# Reshaping an antibody Fv against a cold-shock protein

Our target is a cold-shock protein from Microvirga: MTQKFQVGQTVLPAHSRGANPGTYVIVQVLPETSHERQYRIKSLSSASEGVVGETQIKARETEPSLR

We start from this antibody Fv, numbered sequentially along each chain: VH: QVQLVQSGAEVKKPGASVKVSCKASGYTFTRYTMNWMRQAPGQGLEWMGWISTSKDKATYADKFQGRVTFTLDTSISTAYMELSRLRSDDTAVYYCARGSEYEPGVALNKWGQGTLVTVSS VL: DVVMTQSPLSLPVTLGQPASISCRSSQSVADSDGVTLLHWYLQKPGQSPQLLIYLLSVREWGVPDRFSGSGSGTDFTLKISRVEAEDVGVYYCMQNLYYPLTFGQGTKLEIK

Structure prediction before any mutation:
């Protein structure tokens, strides 16, 4: 199964309904568990790390034409 | 294991052209961009431009526009850089490095070993 | 073009001592969401550059935790808490918010 996210990619929590969730970065692609790919992510604001499943995060949209 | 392997050193005369190859392995070639840099002897790094491996579309730094061409052969996961009308000040080590069009955090995170191009009259 | 200016250009350091390298950009390199697109590379003698730190402060895989990056606005710093012999080489900062991508002129770290 092709991994959805790559190391260095910035992501957001998939279901952000409260205060600003902050931006995270994929720092490691982990082995798939029983049902989905896992990733280690790092908060760009707090430097905290955690492991999340692929369905818990979504891509942060960036526009290449603005660069 | 991700690896970028470049073609060997070249010696050229002024006015000639050079084409450097960069063969990728250990990752999906079309998911990352290929960037080209050079480094003149004893000098710093200079970005020459990049090519989208999925769109086969290049962007060149203004300094090199009109003299450099980036191309691909995706069937062998290889990128090429051709620099024409060589001058002695084009003597440098040329590098390929992968990046991302949409994710600037994928910031030139793997580099080729470099290709020395010497231009002498 | 965004000009990246490093200081010092030459940095002799005693083994085991800390080192600090400054990088200053001619304009902000933070995107509209406040993410800083500032990265650090090490070029060891005779080698190609290798990524050390990306997005201001995130260590690349395999990079020892004695390396840290910080900064804000236009002023950025790479720190090495205890310099080891394998840290010798030229350090470059790079921004990729704007085209062309631009590098600092490099800081040569040497053991004295």
């Amino acid at each position: 199964m092709t991994q959805k996210f790559q190391v260095g990619q910035t992501v957001l929590p998939a279901h952000s309904r409260g205060a600003n969730p902050g931006t995270y970065v994929i720092v490691q692609v982990l082995p798939e568990t029983s049902h989905e790919r896992q990733y280690r992510i790092k908060s760009l604001s707090s430097a905290s790390e955690g492991v999340v499943g692929e369905t818990q995060i979504k891509a942060r949209e960036t526009e290449p034409s603005l660069r | 294991q991700v690896q970028l392997v470049q073609s060997g050193a070249e010696v050229k005369k002024p006015g000639a052209s050079v084409k450097v190859s960069c063969k990728a392995s250990g990752y999906t070639f079309t998911r990352y961009t290929m960037n080209w840099m050079r480094q003149a002897p004893g000098q710093g790094l200079e970005w020459m431009g990049w090519i989208s491996t999925s769109k086969d579309k290049a962007t060149y730094a203004d300094k090199f526009q009109g003299r450099v061409t980036f191309t691909l052969d995706t069937s062998i996961s290889t990128a090429y850089m051709e620099l024409s009308r060589l001058r002695s000040d084009d003597t440098a080590v040329y590098y390929c490095a992968r990046g991302s069009e949409y994710e600037p955090g994928v910031a030139l995170n793997k580099w080729g070993q470099g290709t020395l191009v010497t231009v002498s009259s | 073009d965004v000009v990246m200016t490093q200081s010092p250009l030459s940095l002799p350091v005693t083994l085991g001592q800390p080192a600090s390298i400054s990088c200053r950009s001619s304009q902000s390199v933070a995107d509209s969401d406040g993410v800083t697109l500032l990265h650090w590379y090490l070029q060891k003698p005779g080698q190609s550059p290798q990524l050390l730190i990306y997005l201001l402060s995130v260590r690349e895989w395999g990079v020892p935790d004695r390396f840290s990056g910080s900064g804000s606005g236009t002023d950025f710093t790479l720190k090495i808490s205890r310099v080891e012999a394998e840290d010798v080489g030229v350090y470059y900062c790079m921004q990729n918010l704007y085209y062309p991508l631009t590098f600092g002129q490099g800081t040569k770290l040497e053991i004295k």

Every structure and binding effect here is computed; none is measured.

## Heavy Tyr32→His + Ser100→Lys

Our first design, heavy Tyr32→His + Ser100→Lys, is predicted to bind worse than its parent, the starting Fv. Both positions face target Gln6: Tyr32, in CDR-H1, packs against it and hydrogen-bonds to it, while Ser100, in CDR-H3, just grazes it. A shorter ring and a new charge may suit that neutral amide poorly, but we have no reliable pose to check. We keep the parent.

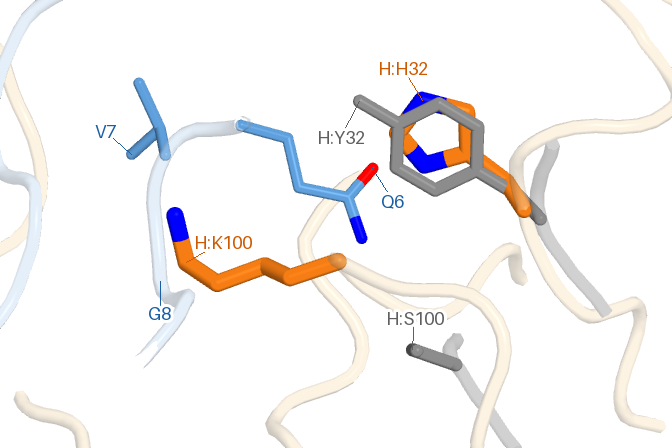
Heavy Tyr32→His + Ser100→Lys on the parent's pose, with old side chains gray, new ones orange, and target Gln6, Val7 and Gly8 blue. Only one of the repeated predictions is pictured each time, with dashes for its possible hydrogen bonds; the text counts only contacts that most of the models share.

## Heavy Pro104→Ile + light Ser57→Pro

With heavy Pro104→Ile + light Ser57→Pro, computed binding goes down sharply. In the parent, heavy Pro104 only brushes target Thr62, as light Ser57 does target Lys42, so those contacts hardly explain the drop. The new design cannot be placed with confidence. Perhaps removing a proline from CDR-H3 and adding one to CDR-L2 disturbs the loop shapes.

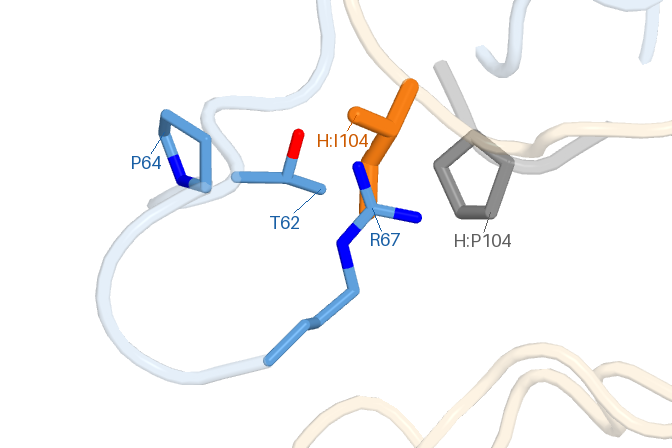
Heavy Pro104→Ile on the parent's pose, near target Thr62, Pro64 and Arg67.

## Heavy Ser100→Met + light Ser57→Phe + Leu97→Phe

Next comes heavy Ser100→Met + light Ser57→Phe + Leu97→Phe, and the modelled interface improves. Heavy Met100 packs against target Gln6, which the serine scarcely reaches. Light Phe57 lies across target Lys42, Leu44 and Ala47, and light Phe97, in CDR-L3, meets target Leu66 from a previously idle position. Light Val58 loses target Val25.

An aromatic ring plausibly suits a patch made of leucine, alanine and a lysine's carbon chain, though we cannot divide the credit among the substitutions. This design becomes the parent.

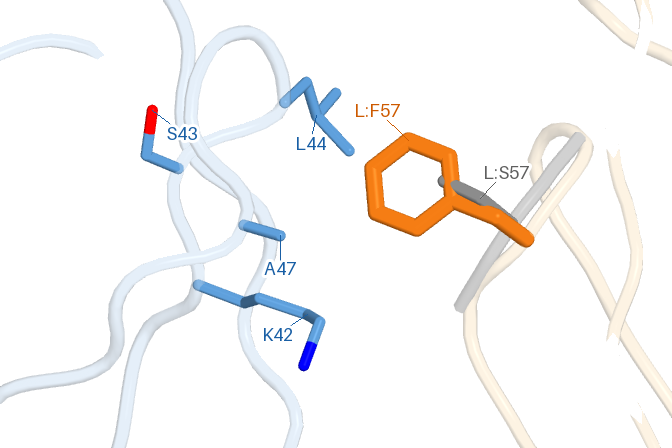
Light Ser57→Phe beside target Lys42, Ser43, Leu44 and Ala47.

## Heavy Gly105→Tyr + light Phe57→Trp + Leu101→Tyr

Heavy Gly105→Tyr + light Phe57→Trp + Leu101→Tyr is predicted to weaken binding. Light Trp57 keeps the phenylalanine's partners, adds target Ser43 and hydrogen-bonds to the backbone of target Leu44. But heavy Tyr105 merely skims target Arg60 and Thr62, light Tyr101 finds no steady partner, and heavy Tyr102 lets go of target Thr62 and Pro64. Losses along CDR-H3 may outweigh the local gain, and the parent stays.

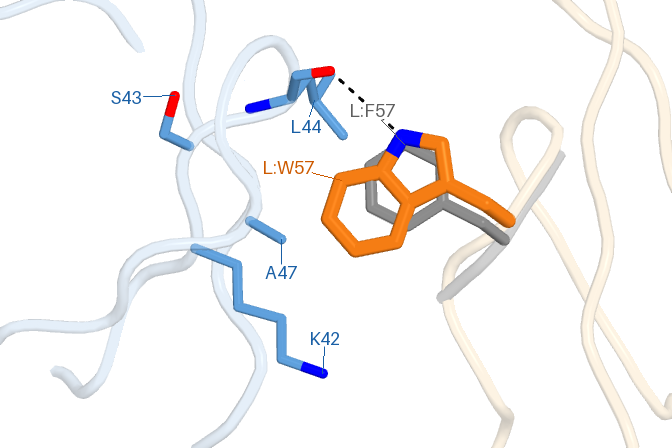
Light Phe57→Trp with target Lys42, Ser43, Leu44 and Ala47.

## Heavy Gly105→Asp + light Tyr99→Asn

For heavy Gly105→Asp + light Tyr99→Asn, computed binding goes down. The glycine lightly touches target Gly8, whereas the aspartate makes no lasting contact. In CDR-L3, light position 99 trades a ring against target Arg67 for a small amide against target Leu66. Heavy Tyr102 again loses target Pro64, and new packing elsewhere apparently does not compensate.

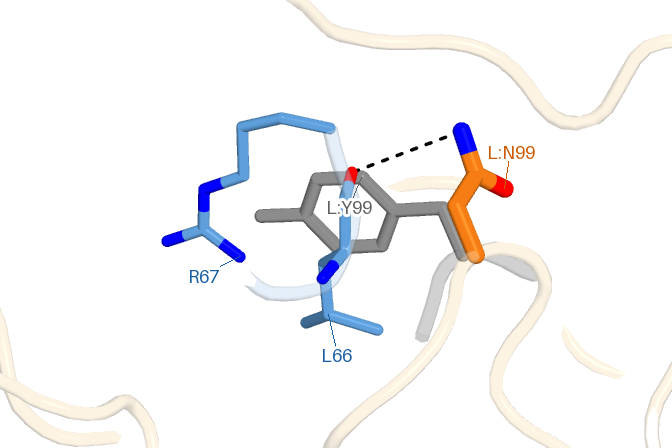
Light Tyr99→Asn beside target Leu66 and Arg67.

## Heavy Arg31→Asp + light Tyr99→Arg

Now take heavy Arg31→Asp + light Tyr99→Arg: the modelled interface deteriorates. Heavy Arg31 rests against target Met1, while the shorter aspartate only grazes target Gln6. Light Arg99 keeps the packing against target Arg67 and adds hydrogen bonds to the backbone there and at target Leu66. However, light Asn96 loses its own bond to that arginine, and heavy Tyr102 and Glu103 lose packing. New hydrogen bonds evidently need weighing against what disappears.

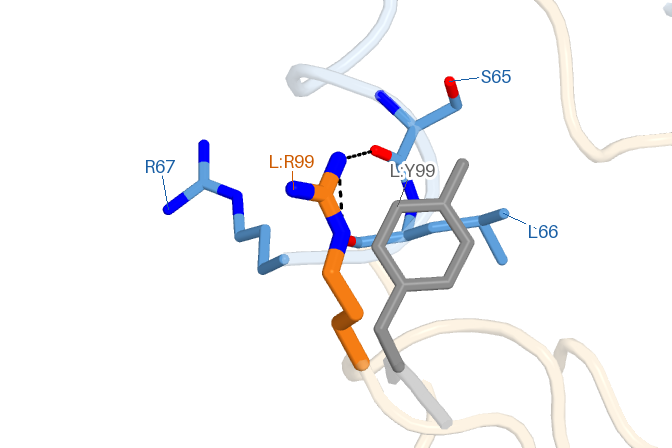
Light Tyr99→Arg with target Ser65, Leu66 and Arg67.

## Heavy Gly105→Ala + light Tyr54→Phe

The design with heavy Gly105→Ala + light Tyr54→Phe is predicted to bind far worse. Both parent residues sit by target Gly8, with the framework tyrosine packed against it. We add only a methyl and remove only a hydroxyl, yet no dependable pose emerges. The fit here may be delicate, but the contacts do not tell us why.

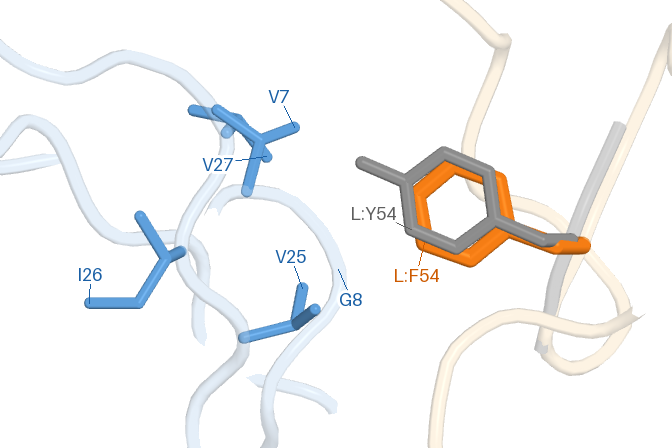
Light Tyr54→Phe near target Val7, Gly8 and Val25 through Val27.

## Heavy Pro104→Tyr + light Tyr54→His + Tyr99→Ser

Heavy Pro104→Tyr + light Tyr54→His + Tyr99→Ser is predicted to weaken binding greatly. In the parent, light Tyr54 and Tyr99 lean on target Gly8 and Arg67 respectively, and heavy Pro104 brushes that same arginine. Shrinking both tyrosines could remove useful packing, although without a trustworthy pose that remains a guess.

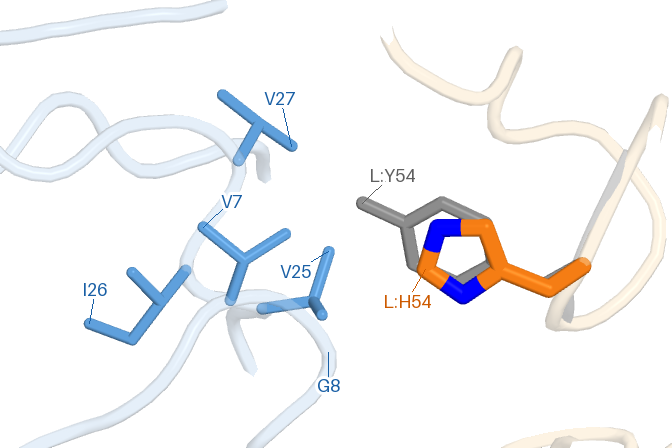
Light Tyr54→His on the parent's pose, near target Val7, Gly8 and Val25 through Val27.

## Heavy Gly105→Phe + light Leu101→Gly

With heavy Gly105→Phe + light Leu101→Gly, the modelled interface deteriorates. The old residues make faint contact with target Gly8 and Arg67 respectively, and neither replacement engages the target steadily. Notice the neighbors: heavy Tyr102 loses target Thr62 and Pro64, and heavy Glu103 loses target Gln9. The cost may therefore be indirect, through the seating of CDR-H3.

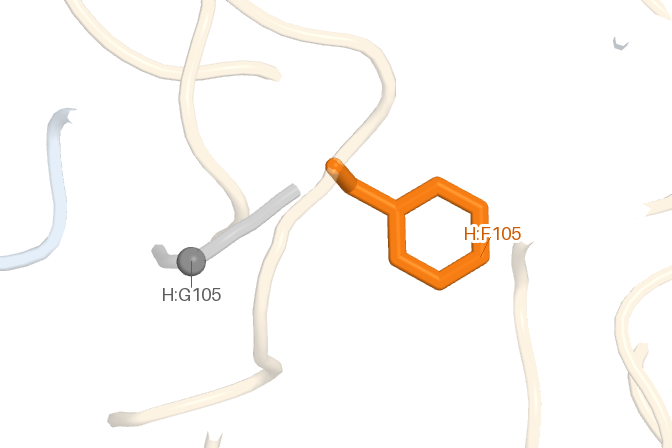
Heavy Gly105→Phe, with the parent laid onto the new pose and no target residue close enough to draw.

## Heavy Tyr102→Phe + light Phe57→Gly

After heavy Tyr102→Phe + light Phe57→Gly, computed binding goes down steeply, and the pose is uncertain. Glycine has no side chain to cover target Lys42, Leu44 and Ala47. Heavy Tyr102 packs against target Pro64 and bonds to target Thr62 through its own backbone, both of which phenylalanine could in principle do. That makes the missing light-chain ring the likelier cause, though this pair cannot establish it.

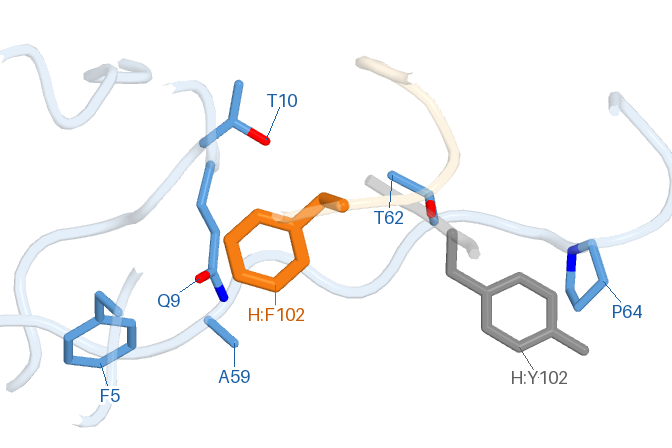
Heavy Tyr102→Phe on the parent's pose, near target Gln9, Thr10, Thr62 and Pro64.

## Heavy Gly105→Leu + light Leu101→Ile

The heavy Gly105→Leu + light Leu101→Ile design is predicted to bind worse. The glancing contacts with target Gly8 and Arg67 vanish, and neither new side chain settles on the target. Light Val58 regains target Val25, but heavy Tyr102 loses its backbone hydrogen bond to target Thr62. Hydrophobic bulk without a partner seems to offer little, and we keep the parent.

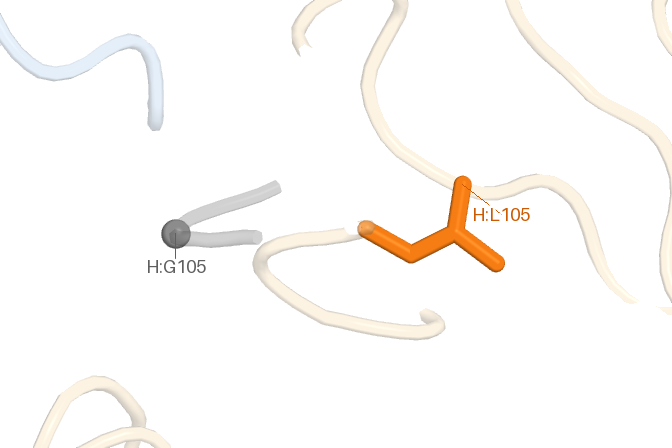
Heavy Gly105→Leu, with the parent laid onto the new pose and no target residue within drawing range.

## Heavy Glu101→Asn + Pro104→Glu

Heavy Glu101→Asn + Pro104→Glu is predicted to strengthen binding. Where Glu101 has no steady partner, Asn101 packs against target Gln6 and hydrogen-bonds to the backbone of target Val7. An amide can donate a hydrogen bond as well as accept one, which may suit this backbone better than a carboxylate. Heavy Glu104 makes no steady contact, though it could act through loop shape.

Around them, heavy Arg31 engages target Gln6 as heavy Tyr32 releases it, and heavy Met100 moves to target Gly8. We carry both substitutions forward.

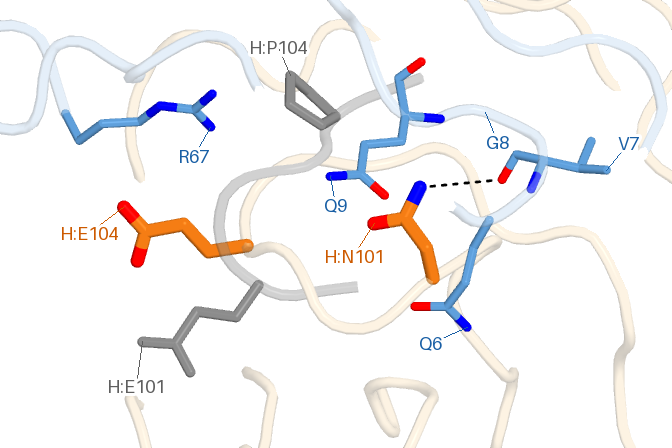
Heavy Glu101→Asn + Pro104→Glu, with the parent laid onto the new pose, near target Gln6 through Gln9 and Arg67.

## Heavy Gly105→Arg + light Leu37→Tyr

With heavy Gly105→Arg + light Leu37→Tyr, computed binding goes up. Neither position holds the target in the parent. Now heavy Arg105 hydrogen-bonds to the backbone of target Glu63, and light Tyr37, in CDR-L1, bonds to target Arg60, while heavy Tyr102 gives up a backbone bond to target Gln6.

So heavy position 105 can take a large residue. Arginine's reach and hydrogen-bond donors may distinguish it from the earlier replacements, but its companion substitution and parent differ too. This is our new parent.

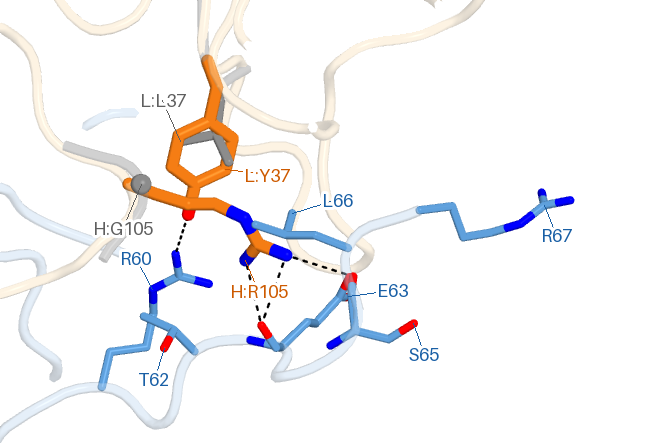
Heavy Gly105→Arg + light Leu37→Tyr near target Arg60, Thr62 and Glu63.

## Heavy Met100→His + Asn101→Phe

Heavy Met100→His + Asn101→Phe is predicted to weaken binding. His100 retains the methionine's packing against target Val7 and Gly8. Phe101 spreads over target Gln6, Gly8 and Gln9, but its ring cannot make the asparagine's bond to target Val7. Heavy Arg31 also loses its hydrogen bonds to target Gln3 and Gln6. Broader packing seems a poor trade for these polar contacts, so the parent stands.

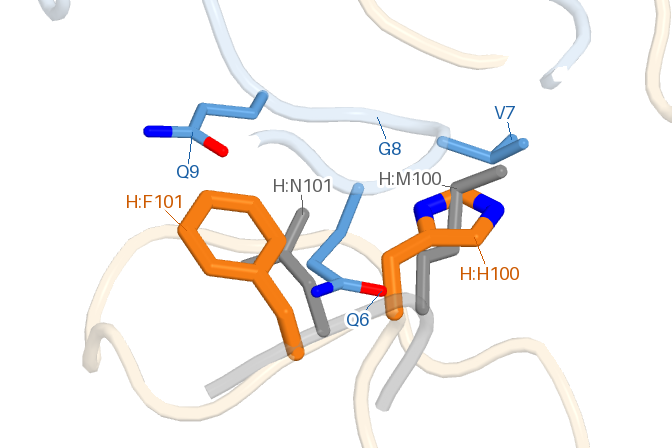
Heavy Met100→His + Asn101→Phe alongside target Gln6 through Gln9.

## Heavy Tyr102→Lys + light Ser32→Asp + Tyr98→Asn

With heavy Tyr102→Lys + light Ser32→Asp + Tyr98→Asn, the modelled interface deteriorates severely, and the pose shifts. Light Ser32 hydrogen-bonds to target Glu63 through both backbone and side chain; aspartate loses that hold, plausibly because the negative charges repel. Light Asn98 hardly reaches target Arg67, where the tyrosine packs. Heavy position 102 swaps a bond to target Gln9 for a backbone bond to target Gln6. None of these substitutions is kept.

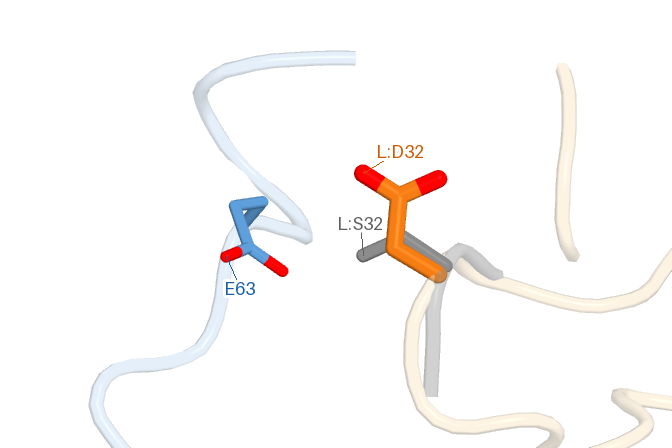
Light Ser32→Asp beside target Glu63.

## What this target wants from a binder

The best design carries heavy Ser100→Met + Glu101→Asn + Pro104→Glu + Gly105→Arg and light Leu37→Tyr + Ser57→Phe + Leu97→Phe. It is predicted to bind far better than the starting Fv, with a confidently modelled interface.

Here is its sequence: VH: QVQLVQSGAEVKKPGASVKVSCKASGYTFTRYTMNWMRQAPGQGLEWMGWISTSKDKATYADKFQGRVTFTLDTSISTAYMELSRLRSDDTAVYYCARGMNYEERVALNKWGQGTLVTVSS VL: DVVMTQSPLSLPVTLGQPASISCRSSQSVADSDGVTYLHWYLQKPGQSPQLLIYLLFVREWGVPDRFSGSGSGTDFTLKISRVEAEDVGVYYCMQNFYYPLTFGQGTKLEIK

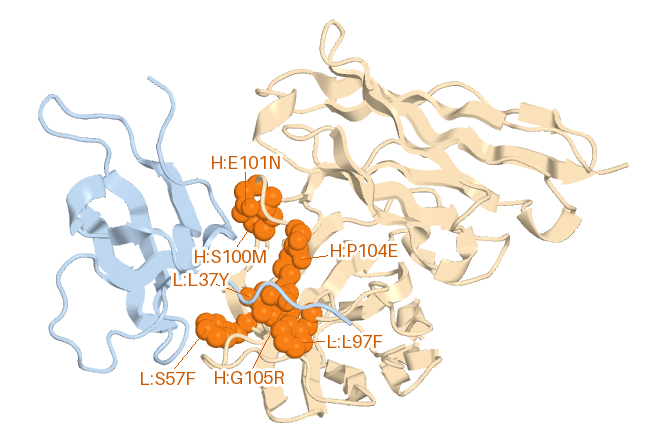
The final complex, with the target pale blue, the binder pale orange and the substituted side chains as orange spheres.

Because every substitution comes with others, we can only infer individual preferences. Along target Thr2 through Gln9, the predictions favor backbone hydrogen bonds supported by packing: arginine at heavy 31, methionine at heavy 100 and a small amide at heavy 101, with heavy Tyr102 and Glu103 against target Gln9.

Around target Lys42, Leu44 and Ala47, they favor hydrophobic cover from light Phe57, flanked by light Val35, Leu55 and Val58. Target Arg60 takes salt bridges from light Asp31 and Asp33 and a hydrogen bond from light Tyr37. Target Glu63 pairs with donors, light Ser32 and heavy Arg105, and target Arg67 with the ring of light Tyr98.

The predictions disfavor combinations that put an acid beside target Glu63, strip the ring from light 57, replace the tyrosines at light 54, 98 or 99, or add bulk to CDR-H3 at the expense of its hydrogen bonds.